Target, PTS sugar transporter subunit IIB from Bacillota: MKKILLACSAGMSTSLLVTKMEQHVAAIGEDVKIWAVGQDKAKTEMANADVVLIGPQMSFLKGELQQAADQYGIKVDVIDMMAYGMADGKKAYEQALSLIG

Starting antibody Fv: VH: EVQLQESGPSLVKPSQTLSLTCSVTGDAVENTLWSWIRKFPGNKLEYMGYIDPSGNTYYHPSLKSRISITRDTSKNQHYLQLSSVTTEDTATYYCANYSFSYWGEGTLVTVSA VL: DIVLTQSPATLSVTPGDSVSLSCRASQSVSHQLHWYQQKSHESPRLLIKYARLLESGIPSRFSGSGSGTDFTLSINSVETEDFGMYFCQQSEQLPLTFGGGTKLEIK

The site is mostly helical and lies toward the target's C-terminus. It combines a hydrophobic patch at M82 and M86, a charged stretch carrying D88, K90, K91 and E94, a helix end at L97 to L99, and the acidic residues D77 and D80. Binder residues are marked HC (heavy chain) or LC (light chain), and unmarked residues belong to the target. Numbering is sequential along each chain. Every structure and every effect on binding here comes from computation, not measurement.

In the starting design, the HC covers the methionines and reaches D88 and K91, while the LC meets D77, D80 and the helix from K91 onward. Each variant is built on and compared with the incumbent, the best design so far.

HC S99I, in CDR-H3, comes out behind in the prediction. Isoleucine rests against K91 as serine does, but that lysine loses its packing with HC Y98 and its hydrogen bond to LC Y50. A branched, nonpolar side chain may fit poorly in these charged surroundings and disturb its neighbours.

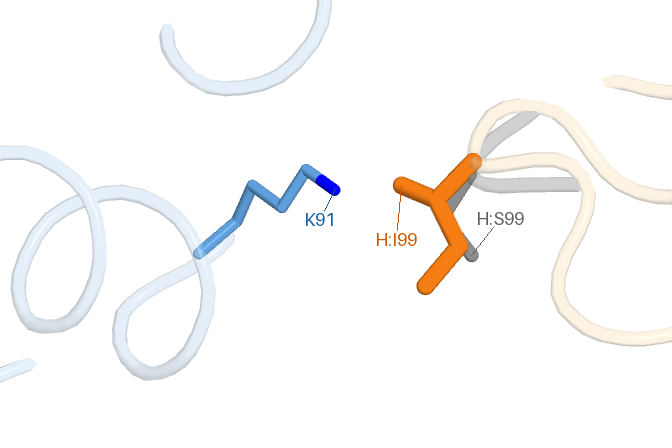
HC S99I beside target K91, with the old side chain gray, the new one orange and the target blue. Each close-up shows one of several predicted models, with close polar atoms joined by dashes; a bond that most other predictions lack is treated as absent in the text.

With LC Q32N, computed binding goes down sharply. The CDR-L1 glutamine lies against D80, whereas the shorter asparagine hydrogen bonds to D77. LC Y50 loses its hydrogen bonds to D80 and K91, and new packing of HC L33 on M86 and LC Y50 on S98 does not compensate. Glutamine's extra methylene probably helps keep the LC arranged around D80.

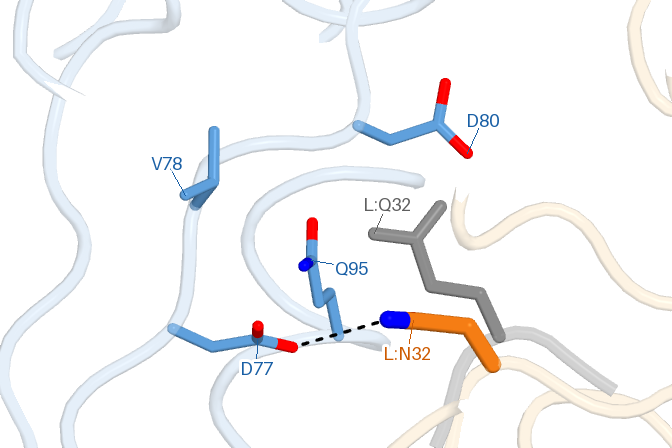
LC Q32N with target D77, V78, D80 and Q95.

HC P53L/LC L94Y is predicted to be severely damaging. In the incumbent, the CDR-H2 proline touches M86 and the CDR-L3 leucine touches M81. The variant cannot be placed reliably on the target, so there are no new contacts to read. Losing proline's rigidity or adding tyrosine's bulk could be responsible, but the edits cannot be separated.

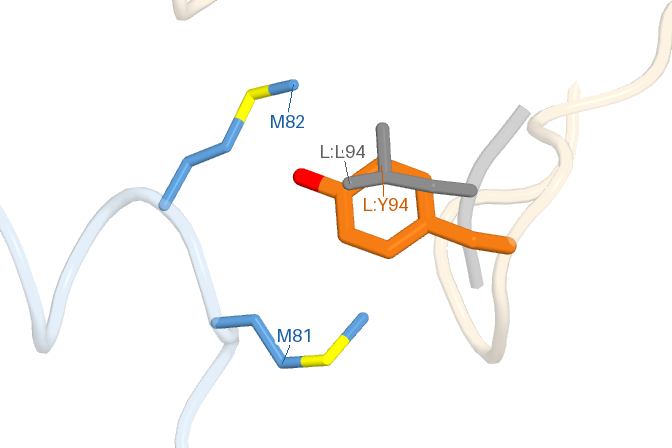
The LC L94Y edit near target M81 and M82.

HC L33I/LC L53P falls far behind in the prediction. HC L33 only grazes M86 in the incumbent, while LC L53, in CDR-L2, sits against E94, L97 and S98. No dependable binding geometry emerges for the variant. Proline could remove that helix packing and distort the loop, although a contribution from the isoleucine cannot be excluded.

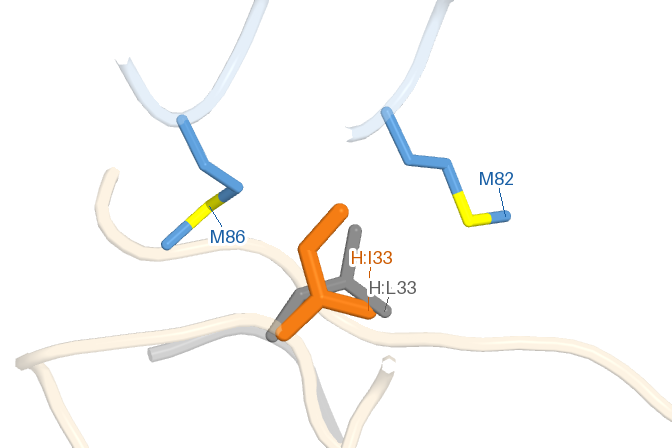
HC L33I with target M82 and M86, the variant superimposed on the incumbent's pose.

HC Y98T sends computed binding steeply down. This CDR-H3 tyrosine spans M82, M86, D88 and K91 and hydrogen bonds to D88, its ring and hydroxyl suiting a boundary between oily and charged surface. Threonine keeps only the M82 contact, and LC L96 also comes away from M82. The lost coverage may matter, but so may threonine's own shape, which branches close to the backbone.

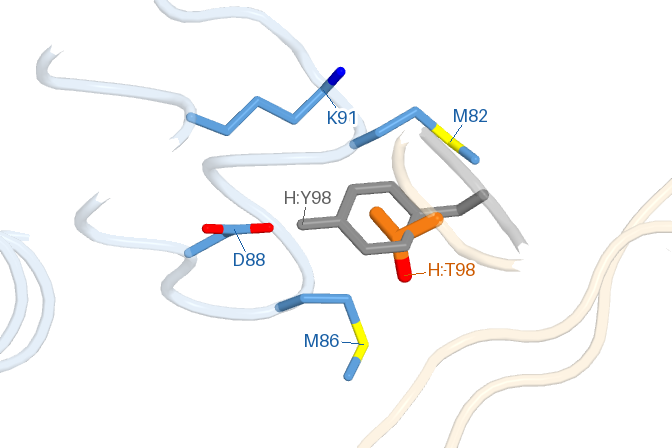
HC Y98T among target M82, M86, D88 and K91.

LC S30F is predicted to be highly damaging. The CDR-L1 serine hydrogen bonds to D77, on a target strand, and with phenylalanine the complex has no trustworthy arrangement. A large nonpolar ring cannot supply that bond and plausibly crowds a carboxylate that prefers water or a polar partner.

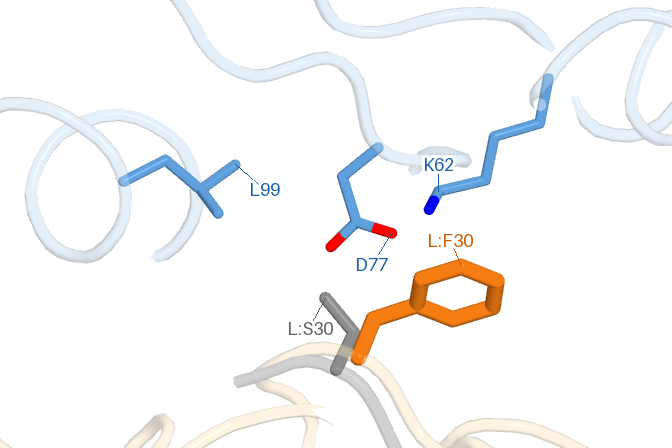
LC S30F with target K62, D77 and L99.

For LC L53S, computed binding goes down. Leucine's packing along E94, L97 and S98 disappears, serine makes no consistent target contact, and the antibody adopts a different pose. This single edit suggests that leucine's nonpolar bulk helps seat CDR-L2 on the helix.

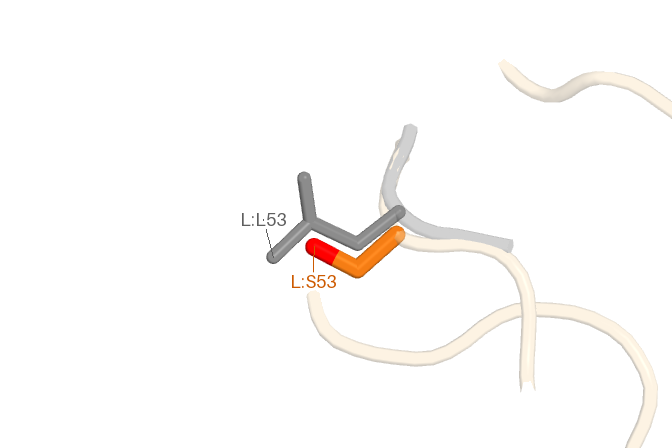
LC L53S, with the incumbent superimposed on the variant's pose and no target residue near enough to draw.

LC L96V is predicted to be tolerated, finishing about level with the incumbent, which stays. The CDR-L3 leucine leans on M82, and the shorter valine hardly reaches it. Elsewhere, HC L33 gains packing on M86 and LC Q32 a hydrogen bond to D77. K91 loses its HC Y98 packing and LC Y50 hydrogen bond, and lies near the similarly charged LC K49. Either these shifts balance or each matters little.

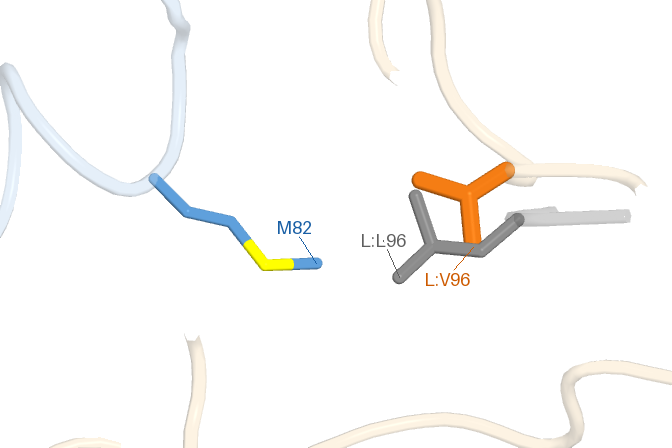
LC L96V next to target M82.

HC Y98S leaves computed binding essentially unchanged and is not carried forward. Serine only brushes M82, D88 and K91, giving up tyrosine's broad packing and its hydrogen bond. The contacts do not explain why this costs so little when threonine costs so much. The ring is apparently dispensable, and threonine's branching may be what the loop accommodates badly.

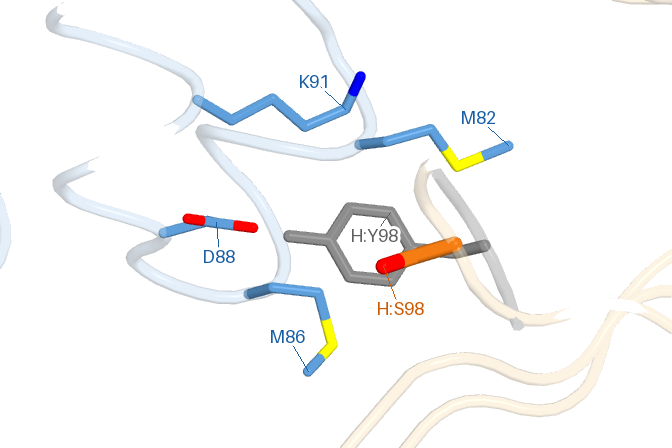
HC Y98S among target M82, M86, D88 and K91.

HC Y50W comes out far behind in the prediction. The CDR-H2 tyrosine rests on M82, but tryptophan contacts P56 instead. Across the interface, LC R52 loses its hydrogen bond to the I100 backbone and LC L53 loses L97. The larger ring seems to shift the antibody, loosening its hold on the helix end.

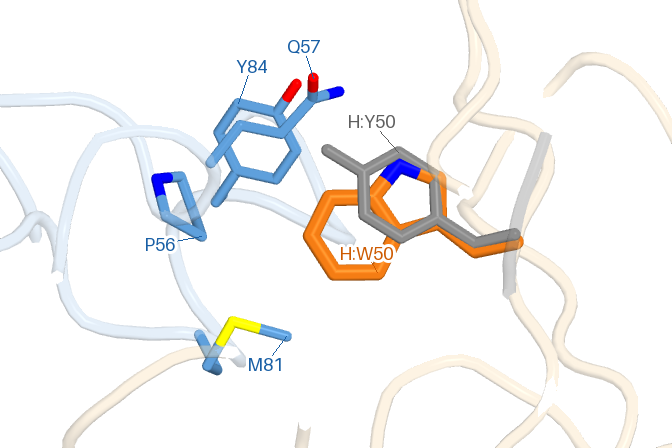
HC Y50W with target P56, Q57, M81 and Y84, the incumbent superimposed on the variant's pose.

LC E92R is predicted to be advantageous, and this variant becomes the incumbent. The CDR-L3 glutamate holds a negative charge near D77, whereas arginine forms a salt bridge with it. Turning repulsion into attraction likely outweighs arginine's proximity to the positive K62. LC Q32 also gains a hydrogen bond to D80, and HC L33 settles against M86. The hydrogen bond from LC Y50 to K91 is lost here too, so it appears inessential.

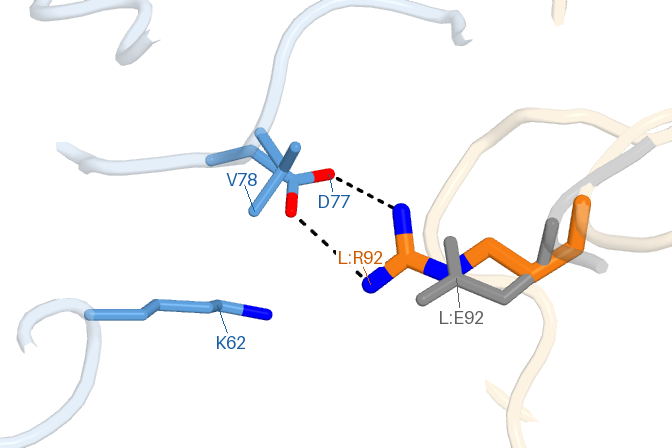
LC E92R with target K62, D77 and V78.

With HC T32G, computed binding goes up, and the edit joins LC E92R in the incumbent. Threonine and glycine alike only skim M86 from this CDR-H1 position, so the contacts offer no explanation. Glycine may let the loop relax into a more suitable backbone shape, but that is conjecture.

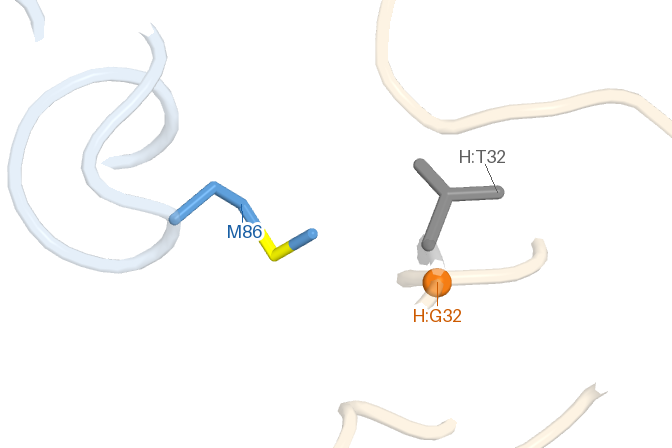
HC T32G near target M86.

LC S30R/LC L53G drops far behind the incumbent in the prediction. The edits remove both the serine that hydrogen bonds to D77 and the leucine that lies on E94 and L97, and the variant finds no reliable placement. Arginine could in principle pair with D77, but its effect is not isolated. Losing the leucine is a plausible cause, given the result for LC L53S.

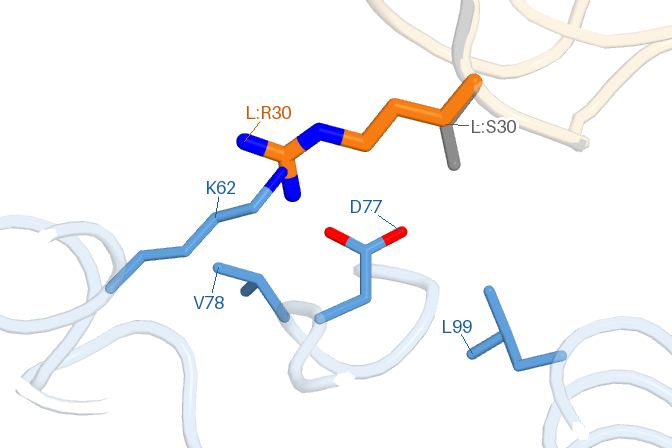
LC S30R with target K62, D77, V78 and L99, the variant superimposed on the incumbent's pose.

HC A28S/HC S99R comes out ahead in the prediction, and both edits enter the incumbent. Neither residue at HC 28 keeps a stable contact with the target. At HC 99, serine touches only K91, while arginine forms a salt bridge with D88 and lies along K90 and K91. Its charge sits close to that of K90, and LC L96 loses its packing on M82. Arginine's long, flexible reach to D88, which isoleucine cannot offer, is the likelier source of the gain, though no variant tests it alone.

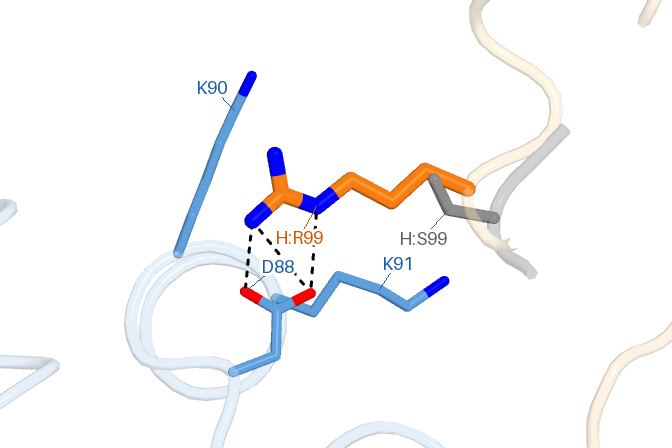
HC S99R with target D88, K90 and K91.

HC G32D/LC Y50T is predicted to be strongly damaging, so the incumbent stands. LC Y50, in CDR-L2, hydrogen bonds to D80 and stretches across K91, E94 and Q95, while HC G32 is at the fringe of M86. The variant's position is too uncertain to assign contacts. Threonine is probably too short to bridge D80 and the helix, and aspartate adds charge near a methionine while removing glycine's freedom. Either edit could contribute.

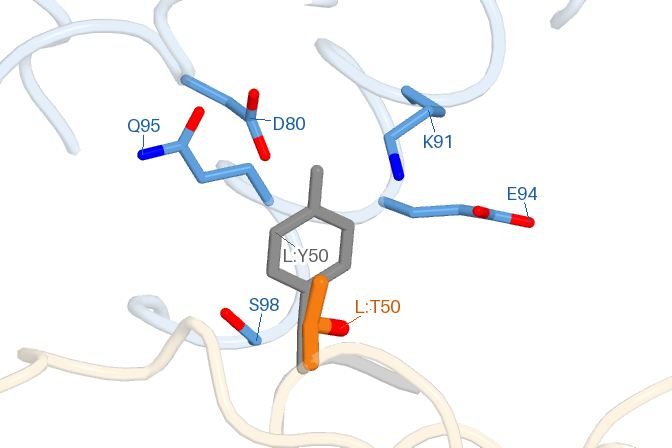
LC Y50T with target D80, K91, E94, Q95 and S98, the variant superimposed on the incumbent's pose.

With HC Y98R/LC L53F, computed binding goes down by a wide margin, and neither edit is kept. They replace the tyrosine covering M82, M86, D88 and K91 and the leucine on E94, L97 and S98, leaving no well-defined complex. Arginine may sit poorly between the methionines and K91, or phenylalanine may be too bulky against the helix. The pairing leaves this unresolved.

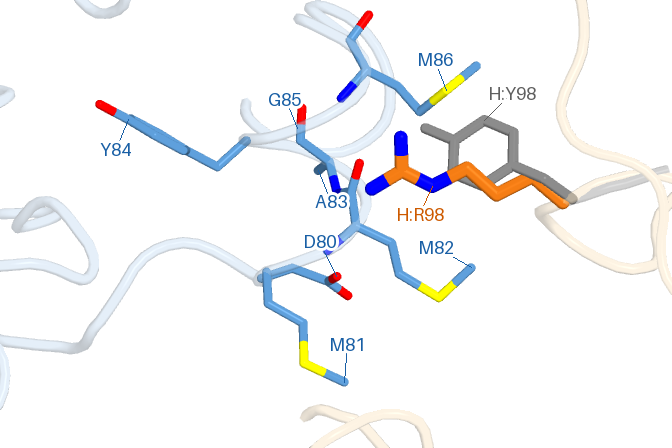
HC Y98R with target residues D80 through M86, the variant superimposed on the incumbent's pose.

The best design overall carries HC A28S/HC T32G/HC S99R/LC E92R. It comes out far ahead of the start in the prediction, and its interface is modelled with confidence.

Final sequence: VH: EVQLQESGPSLVKPSQTLSLTCSVTGDSVENGLWSWIRKFPGNKLEYMGYIDPSGNTYYHPSLKSRISITRDTSKNQHYLQLSSVTTEDTATYYCANYRFSYWGEGTLVTVSA VL: DIVLTQSPATLSVTPGDSVSLSCRASQSVSHQLHWYQQKSHESPRLLIKYARLLESGIPSRFSGSGSGTDFTLSINSVETEDFGMYFCQQSRQLPLTFGGGTKLEIK

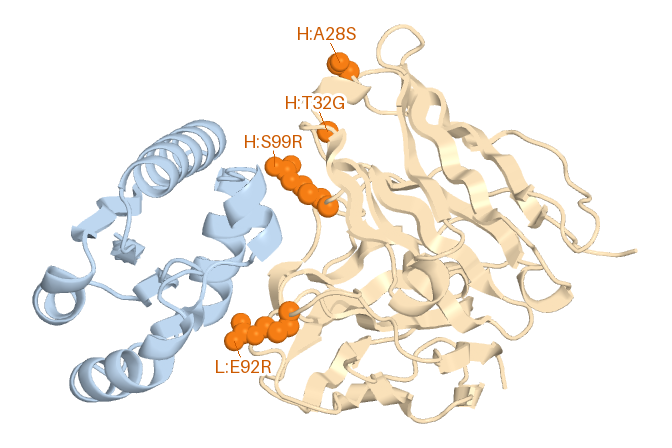
The whole final complex, with the target pale blue, the binder pale orange and side chains that differ from the start as orange spheres.

Against this target, the predictions favor long, positive side chains that reach the aspartates. LC R92 pairs with D77 and is the clearest case. HC R99 pairs with D88, although its benefit is seen only together with HC A28S. Both are accepted despite a nearby target lysine. Neutral hydrogen-bond donors complete the polar contacts: a small serine at LC 30 for D77, and glutamine at LC 32 and tyrosine at LC 50 for D80.

The predictions also favor keeping CDR-L2 seated on the helix, with LC Y50 across K91, E94 and Q95 and a medium-sized hydrophobic leucine at LC 53. Nearby, LC R52 hydrogen bonds to the backbone at the helix end and framework LC K49 pairs with E94, though neither is tested by an edit. The methionine patch takes nonpolar cover from HC L33, HC Y50 and HC P53, with glycine preferred to threonine at neighbouring HC 32. Contact alone does not make a residue necessary, since serine at HC 98 and valine at LC 96 are each tolerated in the starting design.

The single edits to avoid, according to the predictions, are a bulky ring at LC 30, a larger ring at HC 50, a shorter amide at LC 32, a small polar residue at LC 53, and the β-branched threonine at HC 98 or isoleucine at HC 99.